# Side-chain replacements in a minibinder against a carboxymuconolactone decarboxylase-like protein

The target was a bacterial carboxymuconolactone decarboxylase-like domain-containing protein.

Target sequence: MDKHDSELPKTFVAFSDRFPELQEAHQQLGKALADAGPLDEKSRALVKLGVCVGAGRESALKSHVRRSLELGLTREEIEHALVLGMNSIGFPATVAAWQWAQEALSQK

Starting binder sequence: SKLTAEDRLIRRLVKFAHRNYPELAKVNIDSEANAPKIARVIYYNLDIFYFDSPEEVERLIRKYLRRR

This is the structural model for those sequences.
Amino acid sequence: MDKHDSELPKTFVAFSDRFPELQEAHQQLGKALADAGPLDEKSRALVKLGVCVGAGRESALKSHVRRSLELGLTREEIEHALVLGMNSIGFPATVAAWQWAQEALSQK
Amino acid sequence: SKLTAEDRLIRRLVKFAHRNYPELAKVNIDSEANAPKIARVIYYNLDIFYFDSPEEVERLIRKYLRRR
Repeated sequence: MDKHDSELPKTFVAFSDRFPELQEAHQQLGKALADAGPLDEKSRALVKLGVCVGAGRESALKSHVRRSLELGLTREEIEHALVLGMNSIGFPATVAAWQWAQEALSQK
Repeated sequence: SKLTAEDRLIRRLVKFAHRNYPELAKVNIDSEANAPKIARVIYYNLDIFYFDSPEEVERLIRKYLRRR
């Protein structure tokens, strides 16, 4: 269950080494996105949680749940963000993401 | 130096954070003592969702610094 503190995935590392300018441009884009509007850090984290549910990526979702807890978002706020998009992405995908999130939340 | 591909990625992230985040402007990025502060800036501000915790980023920074 705690493999998530291990080494970065080798494919991601290899891609970033092969295309370092794309990796750096991606970081610049992320900074620009954070600065593009008035949402505060907690609000942006909640939006990102919803995006991660829709993308269906387990490790990304768990990472954003942990980041949200460290920012001071409550369990109730996080769970609300996780389920809020169910009428757009569907019930099974929402339940899967909620289950992954419970794993990250219970490791506190 | 004997940097791995992972170390080169971590080096780029540290330098990016140093250049772009004012809270690191006066921080010595070559010192292991500052790895926790650098790691928190990277973890919370850079959209690399393969990181599982700020502690993982700190460990990777220390590893890179020791191999450099």

All structures and binding outcomes described here came from computation, and none was measured in an experiment.

## 1. D52H

With D52H, in the binder's loop between helices 2 and 3, predicted binding was stronger, and this variant became the parent sequence, the best so far and the basis for further trials. Asp52 had formed a salt bridge and a backbone hydrogen bond with target Arg66, whereas His52 simply rested against it. Giving up a charge pair would usually be a cost, so the contacts did not explain the gain.

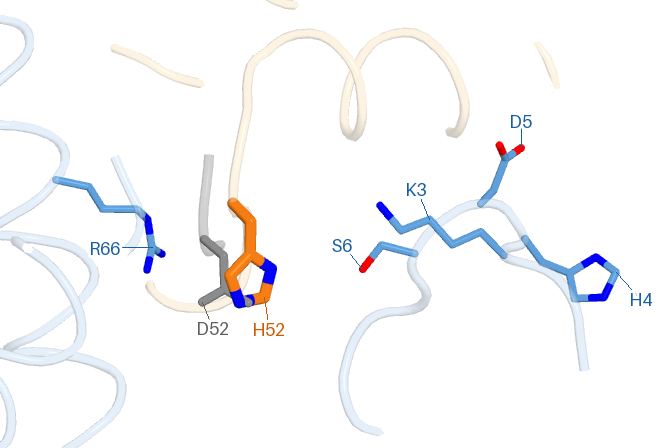
D52H is shown with the old side chain in gray, the new one in orange and target residues, including Asp5, Ser6 and Arg66, in blue. Throughout, dashed lines are the polar contacts of just the one model drawn; the text goes by what most predictions agree on, which may be fewer bonds.

## 2. L60F

The helix 3 replacement L60F ranked about level with the parent sequence and was not kept. Leu60 had no steady partner, while the larger phenylalanine reached target Leu8. Binder Ile48, however, lost its backbone hydrogen bond to target Arg67, which may have offset the added hydrophobic contact.

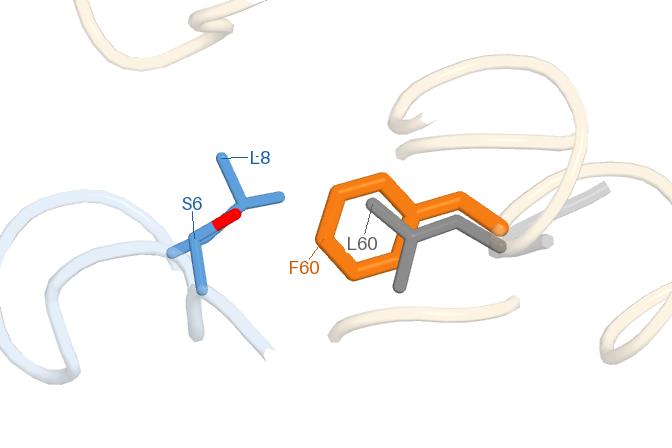
L60F is shown with target Ser6 and Leu8.

## 3. E6D

E6D, in helix 1, weakened predicted binding and was dropped. Glu6 had only grazed target Glu7, Leu8 and Val13, and Asp6 settled against Leu8. Binder Phe49 gained a backbone hydrogen bond to target Ser63, but binder Leu9 lost contact with target Ser16. Since the charge was unchanged, aspartate's shorter reach or lower tendency to form helices may have been responsible.

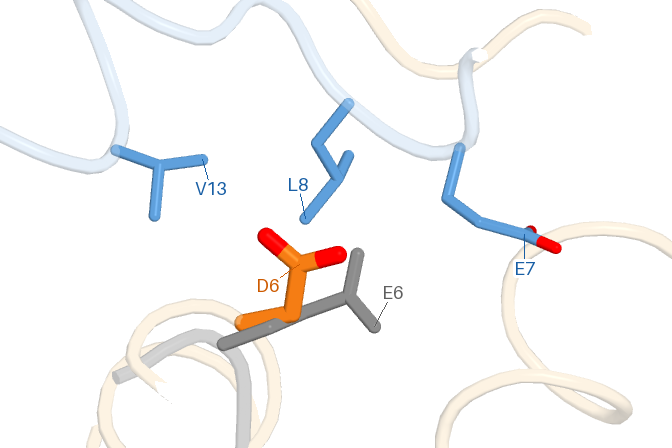
E6D is shown with target Glu7, Leu8 and Val13.

## 4. R59N

R59N, in helix 3, made little difference to the ranking, so the parent sequence stood. The short, neutral asparagine gave up the salt bridge between Arg59 and target Asp5, and binder Tyr44 lost contact with target Glu70. That bridge apparently contributed little, as is common for charge pairs exposed to water.

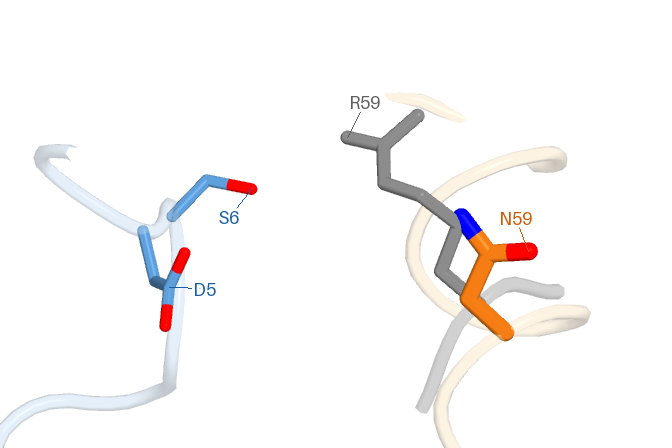
R59N is shown with target Asp5 and Ser6.

## 5. Y44L

The helix 2 replacement Y44L ranked higher and was carried forward. Tyr44 had lain against target Glu70, while Leu44 touched both Glu70 and Leu71. Elsewhere, binder Arg40 gained a salt bridge to target Glu70, binder Leu46 a backbone hydrogen bond to target Arg67, and binder Asp47 a contact with target His26. The contact between binder Leu9 and target Ser16 was lost.

Leucine offered a nonpolar partner for target Leu71, and its smaller size plausibly let helix 2 sit more snugly against this stretch of target helix.

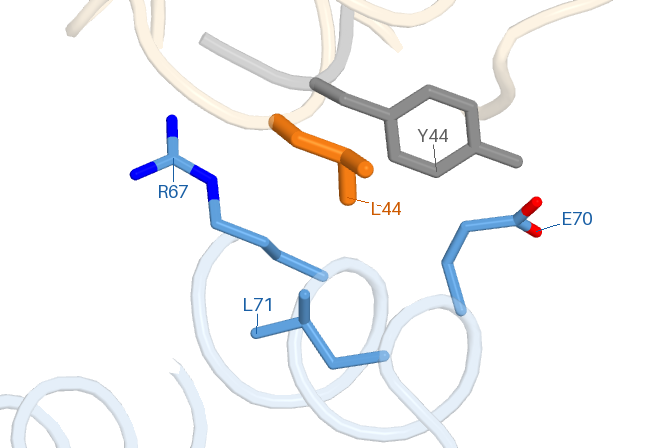
Y44L is shown with target Arg67, Glu70 and Leu71.

## 6. H52K

Predicted binding stayed about the same with the loop replacement H52K, which was not adopted. Lys52 lay against target Arg66 as histidine had, adding a backbone hydrogen bond. Among other shifts, binder Asp47 exchanged contacts with target His26 and Gln27 for a salt bridge to target Lys48, and binder Leu46 lost its backbone hydrogen bond to target Arg67. The gains and losses seemed to balance.

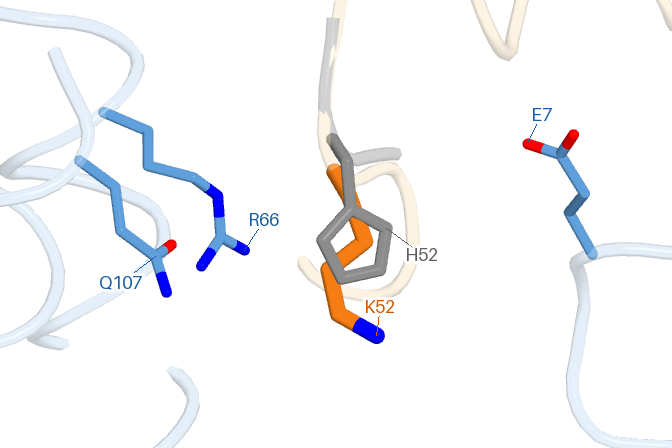
H52K is shown with target Glu7, Arg66 and Gln107.

## 7. D47Y

D47Y, in the same loop, ranked alongside the parent sequence, which stayed in place. Asp47 had hydrogen-bonded to target His26 and made a backbone hydrogen bond with target Gln27. Tyr47 instead leaned on target His64 and Arg67, hydrogen-bonding to the latter. This polar region apparently offered alternative partners for very different side chains.

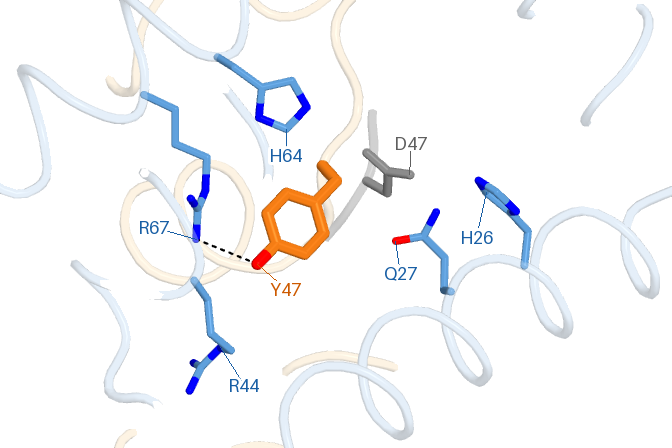
D47Y is shown with target residues including His26, Gln27, His64 and Arg67.

## 8. R12K

With R12K, in helix 1, predicted binding was weaker, and arginine was retained. Arg12 had hydrogen-bonded to the backbone of target Ser16 and rested on target Pro20. Lys12 lost the bond and only brushed the proline, and new contacts made by binder Leu9 and Arg59 did not compensate. Both side chains carry a positive charge, so the difference probably lay in arginine's longer reach and flat, hydrogen-bonding guanidinium group.

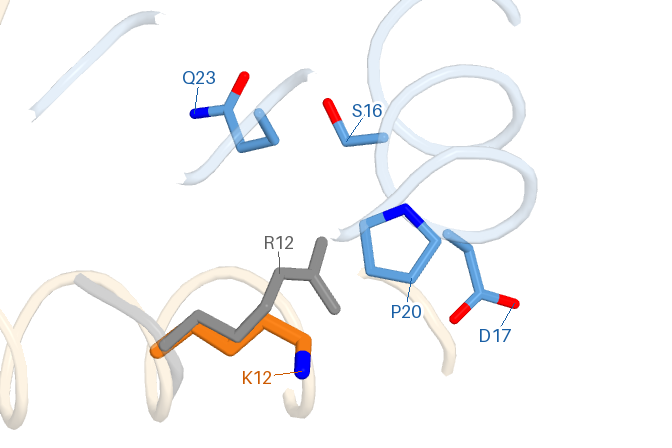
R12K is shown with target Ser16, Asp17, Pro20 and Gln23.

## 9. Y21T

Y21T, in the loop after helix 1, ranked lower and was set aside. Tyr21 had lain against target Lys31, but Thr21 made no lasting contact. Binder Leu46 and Asp47 also lost contacts, although binder Phe49 gained a backbone hydrogen bond. An aromatic ring can cover the hydrocarbon stem of a lysine, and threonine was probably too short to do so.

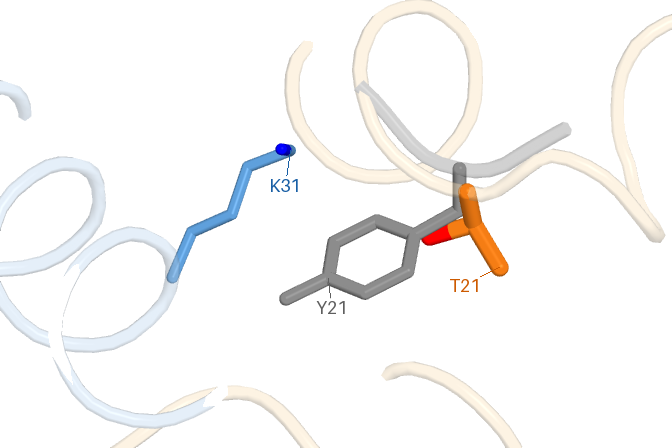
Y21T is shown with target Lys31.

## 10. R59K

The helix 3 replacement R59K left predicted binding essentially unchanged and was not kept. In this parent sequence Arg59 had no steady target partner, and lysine found none either. The contacts of binder Leu46 with target Arg67 and binder Asp47 with target His26 disappeared, suggesting that neither was essential.

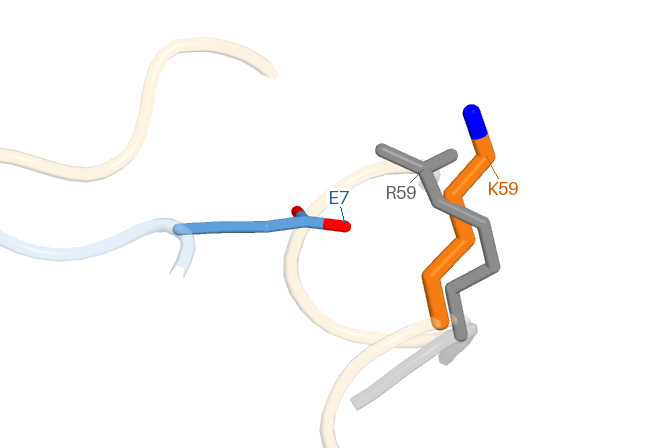
R59K is shown with target Glu7.

## 11. F49E

F49E, in the loop between helices 2 and 3, strengthened predicted binding and entered the parent sequence. Phe49 had sat against target Ala60, Ser63 and His64. Glu49 touched target Ser59 and Ala60, hydrogen-bonded to Ser59 and made a backbone hydrogen bond with target Arg66. Nearby, binder Asp47 left target His26 and Gln27 for a salt bridge with target Lys48 and a hydrogen bond to target His64. Binder Leu9 regained contact with target Ser16, while binder Leu46 lost its backbone hydrogen bond.

A patch rich in serines and basic residues plausibly suited a carboxylate, which accepts hydrogen bonds, better than a nonpolar ring.

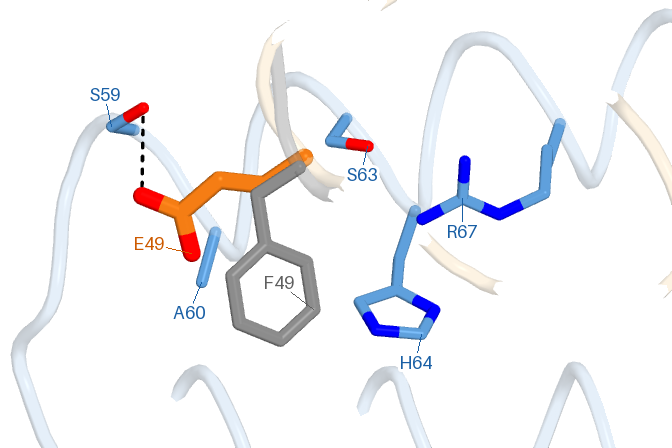
F49E is shown with target Ser59, Ala60, Ser63, His64 and Arg67.

## 12. R12K

Applied to the updated parent sequence, R12K again ranked lower and was discarded. Lys12 stayed against target Pro20 this time, but lacked arginine's hydrogen bonds to target Gln23 and the backbone of target Ser16. With no contact changes elsewhere, this trial pointed more directly to hydrogen bonding as arginine's contribution on helix 1.

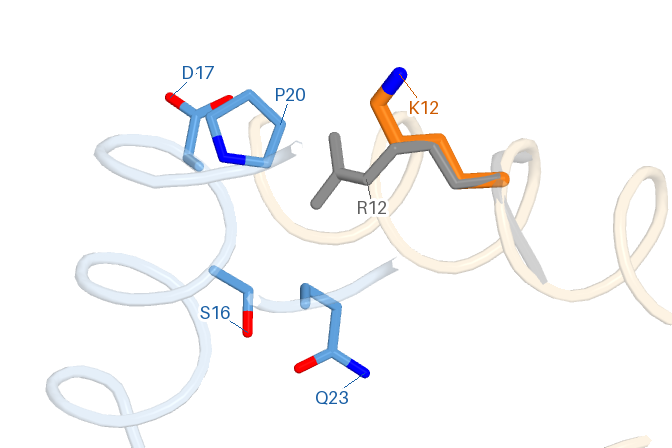
R12K is shown with target Ser16, Asp17, Pro20 and Gln23.

## 13. Y50F

The ranking hardly moved with the loop replacement Y50F, and tyrosine stayed. Both rings sat against target Pro9 and Phe12, suggesting that the ring mattered more than the hydroxyl at this hydrophobic patch. Binder Glu49 gained a salt bridge to target Arg57 without evident benefit.

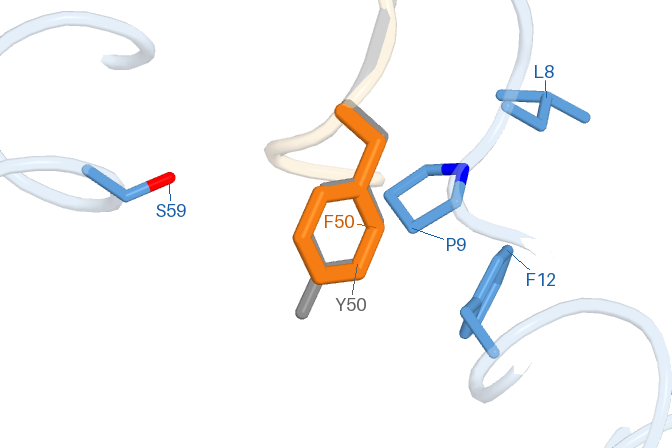
Y50F is shown with target Leu8, Pro9, Phe12 and Ser59.

## 14. R59S

R59S, in helix 3, ranked about the same as the parent sequence and was not carried forward. Neither arginine nor serine held a steady target contact. Together with the asparagine and lysine variants, this suggested that size and positive charge mattered little at binder position 59.

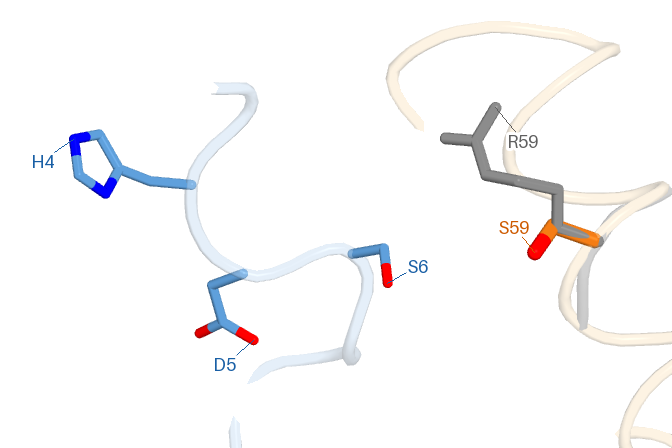
R59S is shown with target His4, Asp5 and Ser6.

## 15. A5G

With A5G, near the start of helix 1, predicted binding was similar, so alanine remained. Ala5 had rested on target Asp17, while glycine only skimmed target Val13 and Asp17. The salt bridge between binder Glu49 and target Arg57 appeared here too. Alanine's methyl group seemed to be a minor part of the interface.

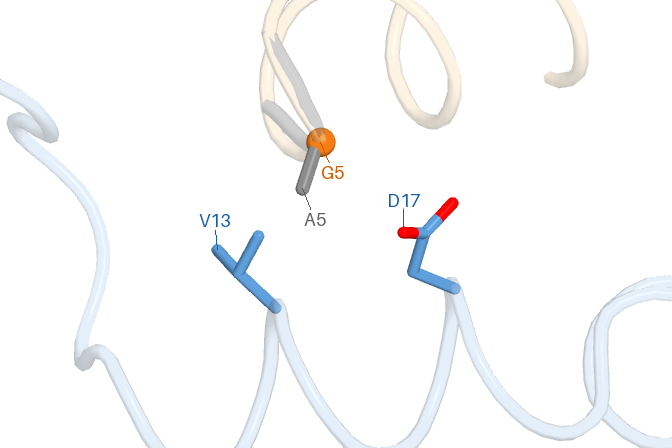
A5G is shown with target Val13 and Asp17.

## 16. H52E

The loop replacement H52E ranked on a par with the parent sequence and was not adopted. Glu52 kept the contact with target Arg66 and added a backbone hydrogen bond, while binder Glu49 again paired with target Arg57. Because glutamate matched histidine, negative charge alone was unlikely to explain aspartate's lower rank. Its shortness may have mattered, though the comparisons used different parent sequences.

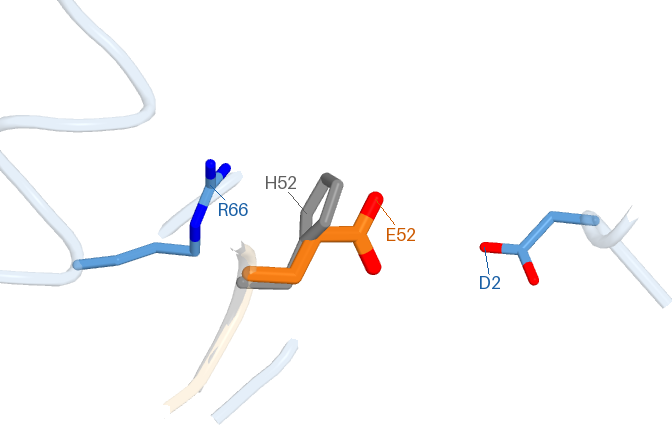
H52E is shown with target Asp2 and Arg66.

## 17. E56H

Predicted binding was stronger with E56H, in helix 3, and the replacement was kept. Glu56 had no steady partner, whereas His56 rested against target Ser6. Binder Glu6 also gained contact with target Val13, and binder His52 traded its packing against target Arg66 for a backbone hydrogen bond.

Target Ser6 lay between Asp5 and Glu7 in an acidic loop. Removing a negative charge from the binder may therefore have eased repulsion, while the histidine ring supplied a surface for contact.

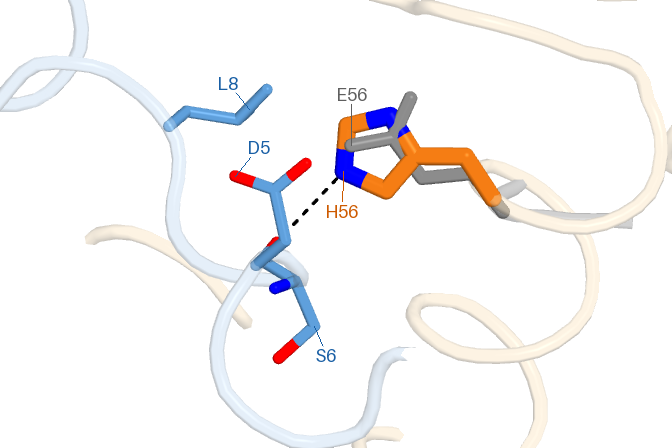
E56H is shown with target Asp5, Ser6 and Leu8.

## 18. E32L

E32L, in helix 2, had no clear effect on the ranking and was left out. Neither side chain made steady contact with the target, which probably explained why exchanging a charged residue for a hydrophobic one mattered so little.

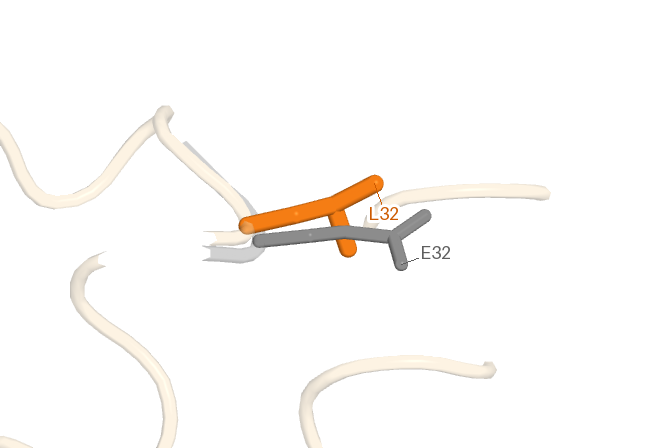
E32L is shown with no target residue close enough to be drawn.

## 19. H52K

Applied to the current parent sequence, H52K again left predicted binding about level, and histidine stayed. Both loop residues made a backbone hydrogen bond with target Arg66, an interaction that apparently did not depend on which of these side chains was present.

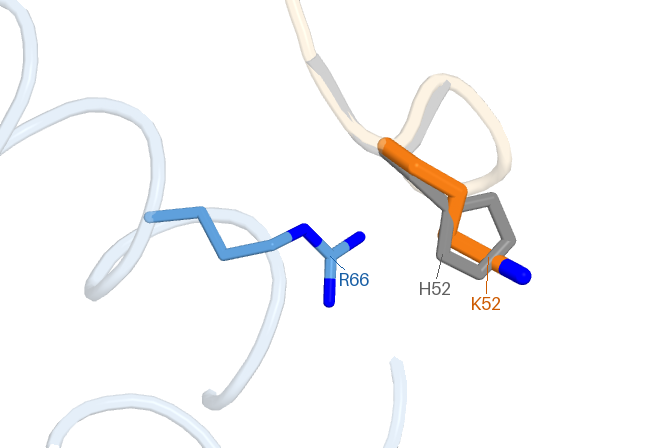
H52K is shown with target Arg66.

## The resulting design and what the target favored

The best design overall came from trial 17 and carried D52H, Y44L, F49E and E56H. It ranked far higher than the starting sequence, and its interface was predicted with confidence.

Final binder sequence: SKLTAEDRLIRRLVKFAHRNYPELAKVNIDSEANAPKIARVIYLNLDIEYFHSPEHVERLIRKYLRRR

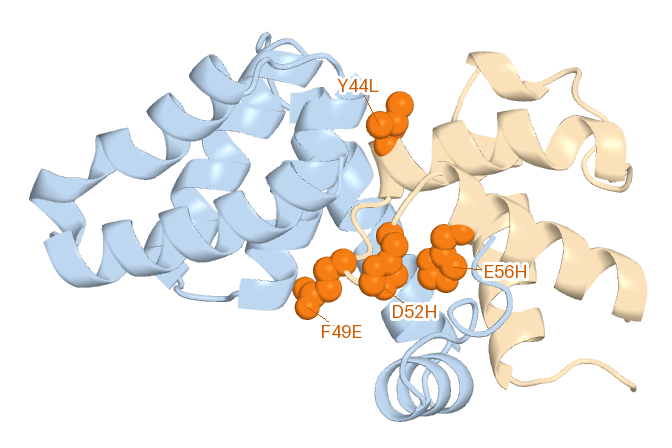
The whole final complex is shown with the target in pale blue, the binder in pale orange and the side chains that differ from the start as orange spheres.

In and just after binder helix 1, the predictions favored arginine at position 12, for hydrogen bonds to target Ser16 and Gln23, and a large side chain such as tyrosine at position 21, against target Lys31. Binder Arg8 paired with target Asp17, and binder Leu9, Leu13 and Phe16 supplied nonpolar contacts, although these residues were never varied.

In helix 2 and the following loop, the predictions favored a compact hydrophobic leucine at binder position 44, beside target Glu70 and Leu71, and glutamate at position 49, facing target Arg57 and Ser59. Either tyrosine or phenylalanine served at position 50, against target Pro9 and Phe12. In helix 3, histidine at position 56 suited the target's acidic loop. Binder positions 5, 32, 47, 59 and 60 tolerated the replacements tried, and position 52 accepted histidine, lysine or glutamate about equally.

The binder residues to avoid, according to the predictions, were aspartate at positions 6 and 52, lysine at 12, threonine at 21, the original aromatic rings at 44 and 49, and glutamate at 56.